Researcher: A phenylalanine in a loop sits at the heart of this site on the S1 motif domain of Treponema pallidum polyribonucleotide nucleotidyltransferase.

The target sequence is: GRVYQGVVKRIVEFGAFVEIFPGKEGLCHVSKLSRSRVSKVSDVLQEGQRICVKLIDIDRMGRLNLSYI

The starting 92-residue minibinder is: QNYIFKDGKGKLYTRRELSYLLDFIRDFFKENPKIKKWLKENIKKEGFLEDFDKFIEKYYPDDFETKRYARIIKKFLPSLKKRKEFKEILNQ

The two are predicted to dock like this:
Amino acid sequence: GRVYQGVVKRIVEFGAFVEIFPGKEGLCHVSKLSRSRVSKVSDVLQEGQRICVKLIDIDRMGRLNLSYI
Amino acid sequence: QNYIFKDGKGKLYTRRELSYLLDFIRDFFKENPKIKKWLKENIKKEGFLEDFDKFIEKYYPDDFETKRYARIIKKFLPSLKKRKEFKEILNQ
């Protein structure tokens, strides 16, 4: 998967939505936030934060699945 | 901007965001078929949320990751149990 710089747009209990292109966002699942166990997404990420993510796949619905590097 | 789902804390989700939540749950059930079966059998019972906590602690006492994801999913269950999309996942 290719690496992108993206902006955290929204934090939910199961991950963070990250915009990597204008109008294009994907989900970074809570399991992909770090190598260590993370209690809350908000302990690692904040809305508006710029982060590097790896594009894991694009599903049949065009949804982007991201991993936090 | 069309919100179609509201969680127990009043947070609103679009159709697209709900689809991601449902996939998260679908994957969790695939990896944890005993939890899926328990929910299918118990979700209509009064007090099922408290019983769910007891079930998870009984069968997954040292599985921190499974318990973490179960707690995340639990927060959505009161709102999800009414939705056709979630009922379909439970019955797959």

Modeller: That is target F14, surrounded by binder L21, F24, I72 and F76 from the first and fourth helices. All structures and binding effects here are computed predictions, not measurements.

Researcher: Does changing the binder from E to R at position 17, Y to E at position 20 and R to K at position 68 improve or spoil binding?

Modeller: It is predicted to spoil it badly. Originally, binder E17 forms a salt bridge with target R10, binder Y20 lies against target F17, L27 and R63, and binder R68 hydrogen-bonds to target V38's backbone. The variant has no reliable pose, but charge repulsion and lost aromatic packing are plausible causes.

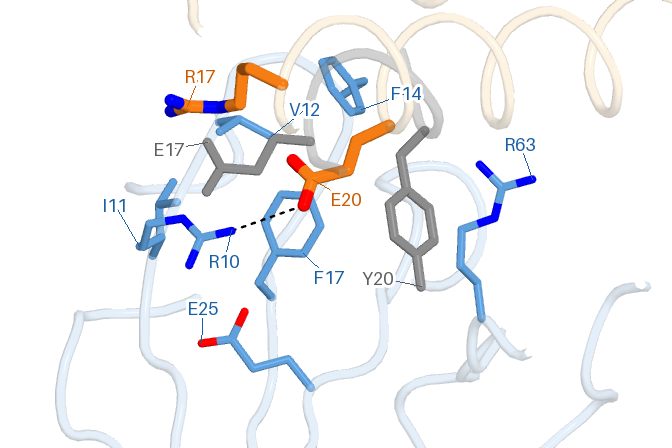
Y to E at position 20 and E to R at position 17 near target R10, F17 and R63, with old side chains gray, new ones orange and target residues blue. Here and below, any dashes link polar atoms that lie close in one sampled model; the description keeps to bonds found in a majority of the models.

Researcher: Do E to D at position 17, D to Y at position 23 and R to M at position 68 leave binding intact?

Modeller: No, they impair predicted binding, and the pose is uncertain. Tyrosine cannot reproduce binder D23's salt bridge to target R63, and the shorter aspartate may struggle to reach target R10, though no effect is isolated.

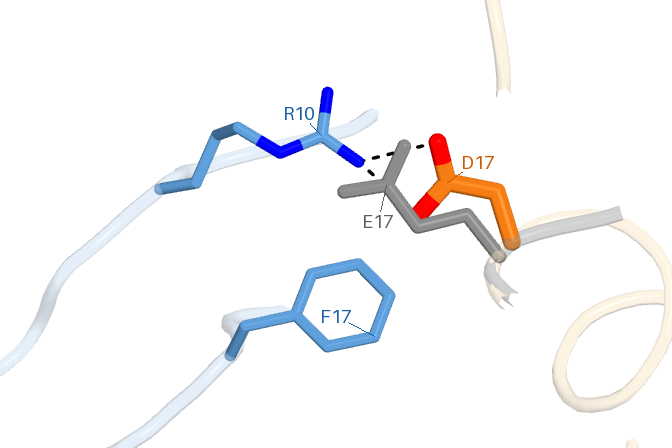
E to D at position 17, beside target R10 and F17.

Researcher: Is the binder worse after Y to I at position 20 alone?

Modeller: Yes, it is modelled as far worse than the start, with no dependable placement. Isoleucine lacks both the broad ring and the hydroxyl, so it probably sacrifices packing along with the hydrogen bond to target L64's backbone.

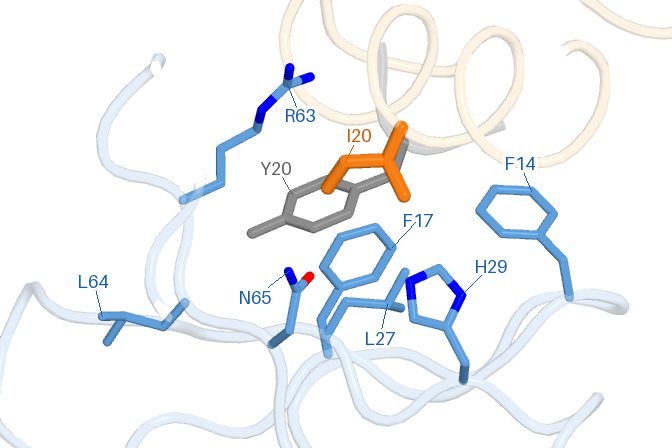
Y to I at position 20, among target F17, L27, R63 and L64.

Researcher: What is E to Y at position 17 likely to do?

Modeller: It is expected to diminish binding greatly. Glutamate rests against target R10 and F17 while pairing with the arginine's charge. The new contacts are unresolved, but a bulky neutral ring seems a poor replacement.

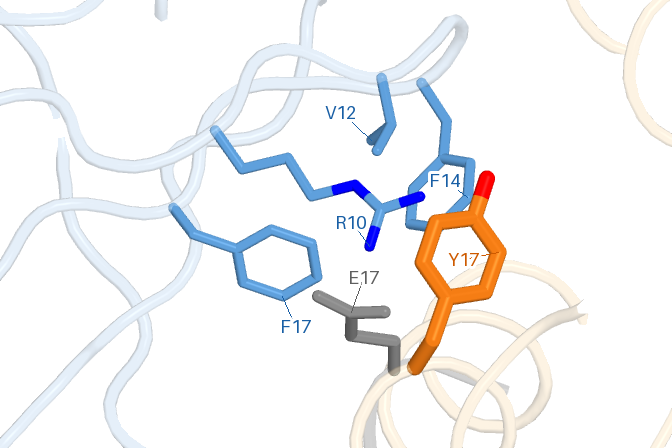
E to Y at position 17, near target R10, V12, F14 and F17.

Researcher: Does F to R at position 76 make a weaker or stronger partner?

Modeller: Weaker, the prediction suggests. Phenylalanine lies against target E13 and F14. Arginine yields no trustworthy pose, so aromatic packing may matter more here than a possible charge pair with that glutamate.

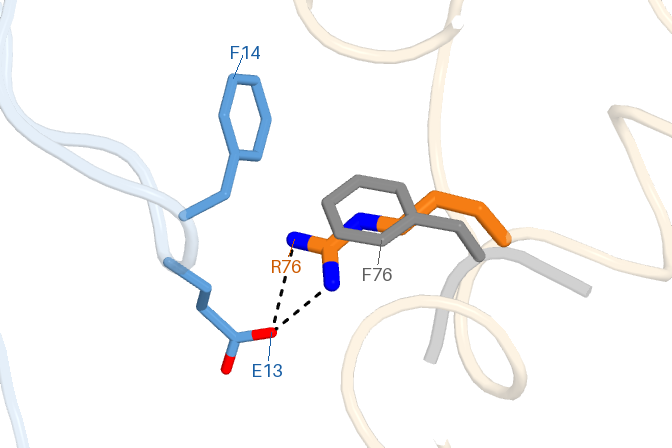
F to R at position 76, beside target E13 and F14.

Researcher: Would a variant with E to I at position 17, F to E at position 64 and R to W at position 68 bind better or worse?

Modeller: Far worse than the start, as modelled, and without a settled pose. Binder F64 only grazes target R37, so I suspect the lost charge at position 17 or disruption near target V38, but the substitutions cannot be separated.

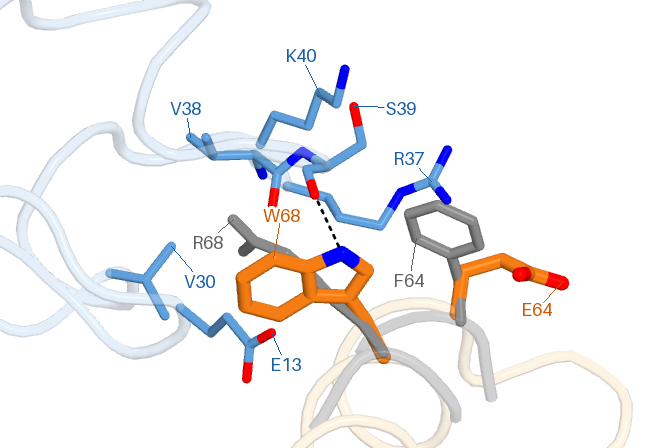
R to W at position 68 and F to E at position 64, near target R37, V38 and S39.

Researcher: Do Y to W at position 13, L to K at position 21 and F to K at position 76 help or spoil binding?

Modeller: They spoil predicted binding severely, leaving no clear pose. Binder Y13 originally covers target V12, while the other two residues meet target F14. Putting two charges around that ring is probably costly, and the larger tryptophan may contribute.

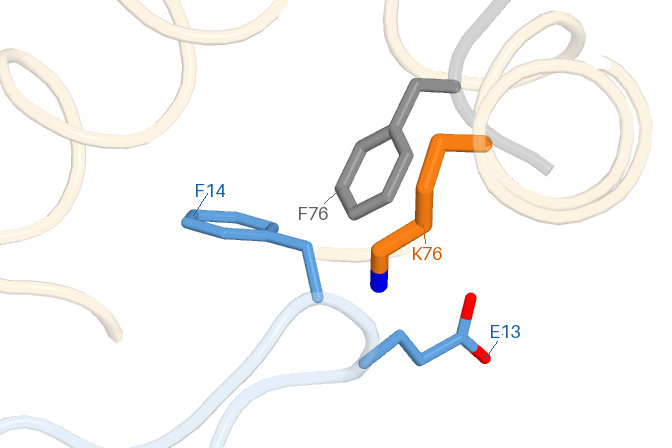
F to K at position 76, beside target E13 and F14.

Researcher: Does K to D at position 11 leave binding intact?

Modeller: Yes, essentially untouched in the prediction. The like-charge encounter with target R10 goes, but so does a hydrogen bond to target I11's backbone. Aspartate only brushes the arginine, while binder Y13 and S19 gain packing. These effects may cancel, and the start remains the best design so far.

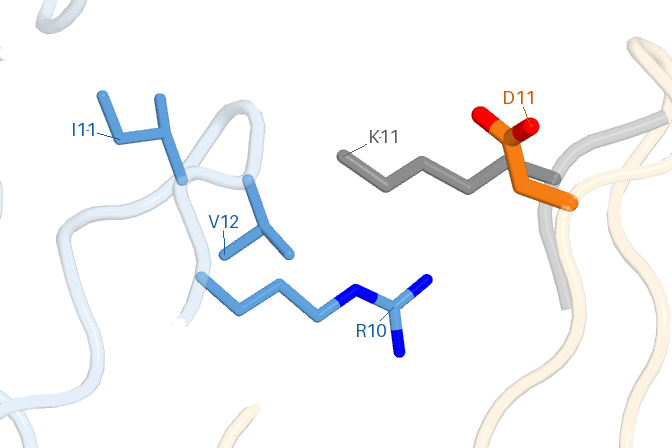
K to D at position 11, near target R10, I11 and V12.

Researcher: Is the binder worse after F to Y at position 76?

Modeller: No, it is predicted to bind better. The ring stays against target E13 and F14 and gains a hydrogen bond to that glutamate's backbone. The hydroxyl apparently adds an anchor without sacrificing packing. This substitution is carried forward.

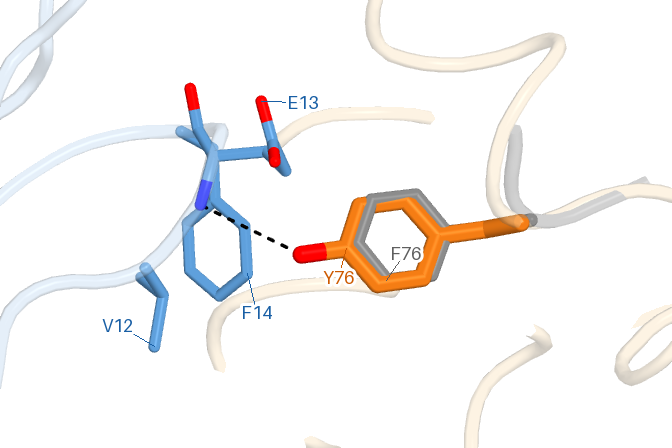
F to Y at position 76, with target V12, E13 and F14.

Researcher: What are E to K at position 17, Y to R at position 20 and E to Q at position 65 likely to do?

Modeller: They sharply diminish computed binding, and no pose is convincing. Binder E65 scarcely reaches target S31. The likelier trouble is trading a salt bridge and an aromatic ring for positive charges near target R10 and R63.

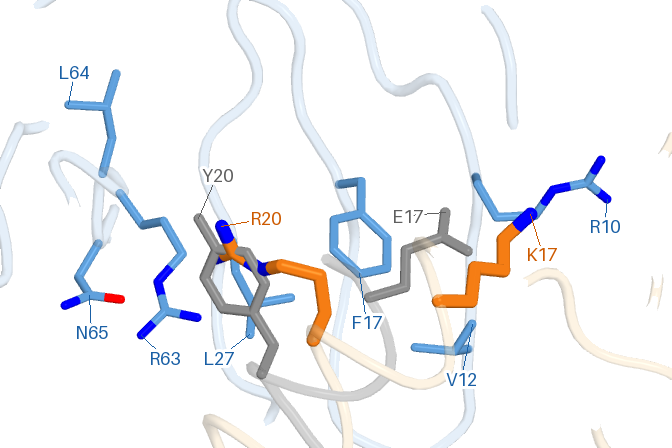
Y to R at position 20 and E to K at position 17, near target R10, F17, L27 and R63.

Researcher: Does L to E at position 12 give a weaker or stronger partner?

Modeller: Apparently neither, by prediction, so leucine stays. Both residues hydrogen-bond to target R10 through their own backbone, which probably explains why the side chain matters little.

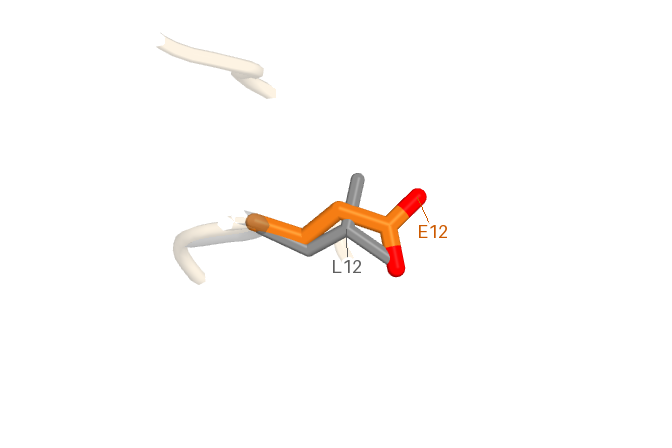
L to E at position 12, with no target residue close enough to draw.

Researcher: Would Y to D at position 69 bind better or worse than the best design so far?

Modeller: Better, according to the prediction, and it is kept. Tyrosine leans on target H29 and V30, whereas aspartate hardly reaches the valine. Meanwhile, binder F64 gains packing against target V38 and S39, and binder R68 against that serine. Removing the ring may let the fourth helix settle against this loop.

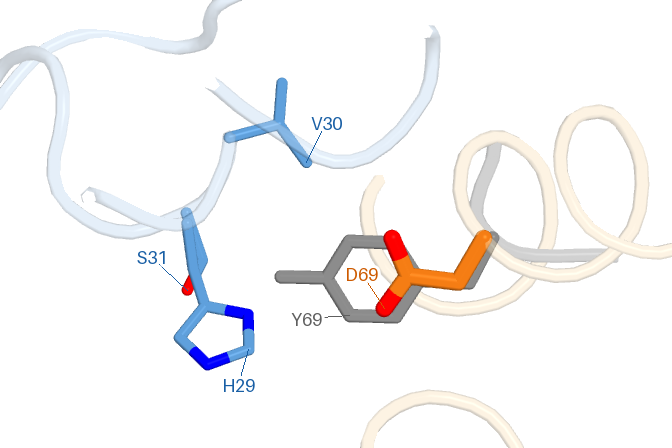
Y to D at position 69, near target H29, V30 and S31.

Researcher: Does Y to N at position 59 tend to improve or spoil binding?

Modeller: It seems to do neither in the model, and is not retained. Neither residue makes a lasting target contact from this spot on the third helix.

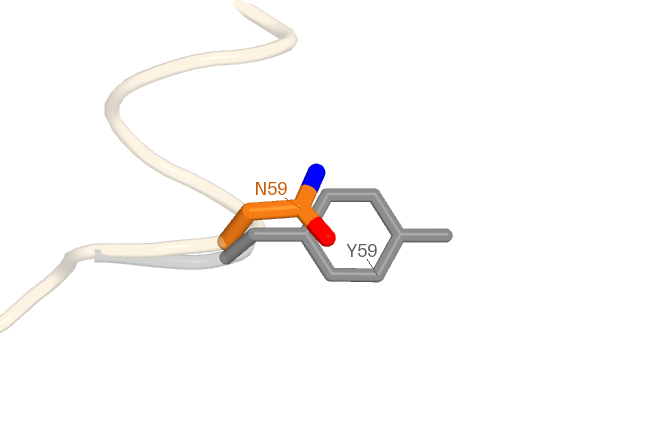
Y to N at position 59, with no target residue near enough to show.

Researcher: Does binding survive Y to D at position 13 intact?

Modeller: No, predicted binding is greatly impaired. Aspartate gains a salt bridge to target R10 but gives up packing on target V12. Despite new contacts elsewhere, binder K11 and L12 lose their respective hydrogen bonds to target I11 and R10, with the lysine's backbone bonding to the arginine instead. The ring may keep the binder's second strand aligned.

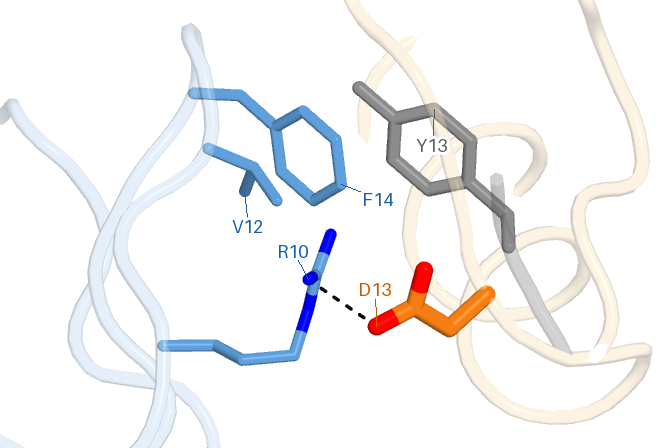
Y to D at position 13, near target R10, V12 and F14.

Researcher: Is the binder worse after S to Q at position 19, L to W at position 21 and R to W at position 68?

Modeller: Yes, it is expected to bind far worse. Beforehand, the serine hydrogen-bonds to target R63, the leucine meets target F14, and the arginine engages target V30, V38 and S39. Each replacement is bulkier, suggesting crowding, though no reliable pose confirms it.

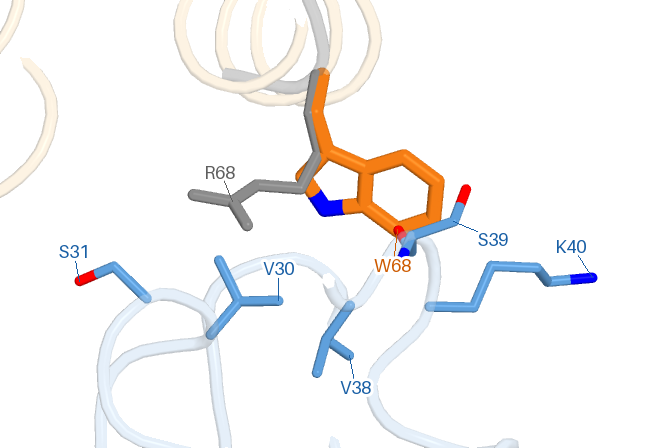
R to W at position 68, laid onto the earlier design's pose near target V30, V38 and S39.

Researcher: What are N to M at position 2, K to V at position 75 and S to G at position 79 likely to do?

Modeller: They are predicted to enhance binding, and all are kept. Valine retains packing on target E13 but loses lysine's salt bridge, while positions 2 and 79 have no stable target contact before or after. Binder Y20 gains contact with target F14, and binder E17 no longer sits close to the like-charged target E25. A small repositioning may help, but the direct contacts do not explain the gain.

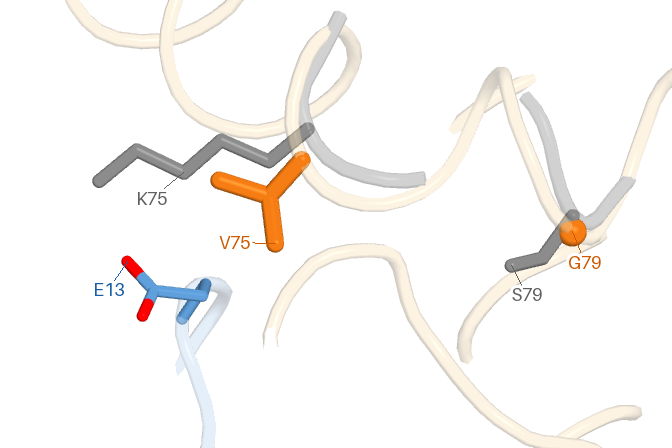
K to V at position 75 and S to G at position 79, with target E13.

Researcher: Which design is best overall?

Modeller: The one combining F to Y at position 76, Y to D at position 69, N to M at position 2, K to V at position 75 and S to G at position 79. It is predicted to bind far better than the start, with a confidently modelled interface.

Its sequence is: QMYIFKDGKGKLYTRRELSYLLDFIRDFFKENPKIKKWLKENIKKEGFLEDFDKFIEKYYPDDFETKRDARIIKVYLPGLKKRKEFKEILNQ

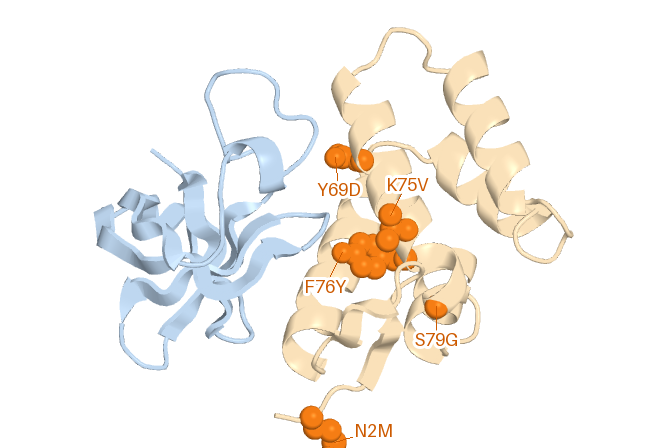
The whole final complex, with the target pale blue, the binder pale orange and side chains that differ from the start as orange spheres.

Researcher: What does this target want from a binder?

Modeller: The predictions favor tyrosine at binder positions 13, 20 and 76. The first covers target V12, while the others meet target F14 and hydrogen-bond to the backbones of target L64 and E13, respectively. They also favor glutamate at position 17, facing target R10, and the smaller aspartate over tyrosine at position 69.

Binder S19 and D23 at target R63, binder L21 at target F14, and binder F64 and R68 along the loop around target V38 look worth keeping, although they only change in combinations. Binder positions 11, 12 and 59 each tolerate a substitution. The predictions argue against positive charges at binder positions 17, 20 and 76, and against giving up a well-placed ring merely to gain a salt bridge.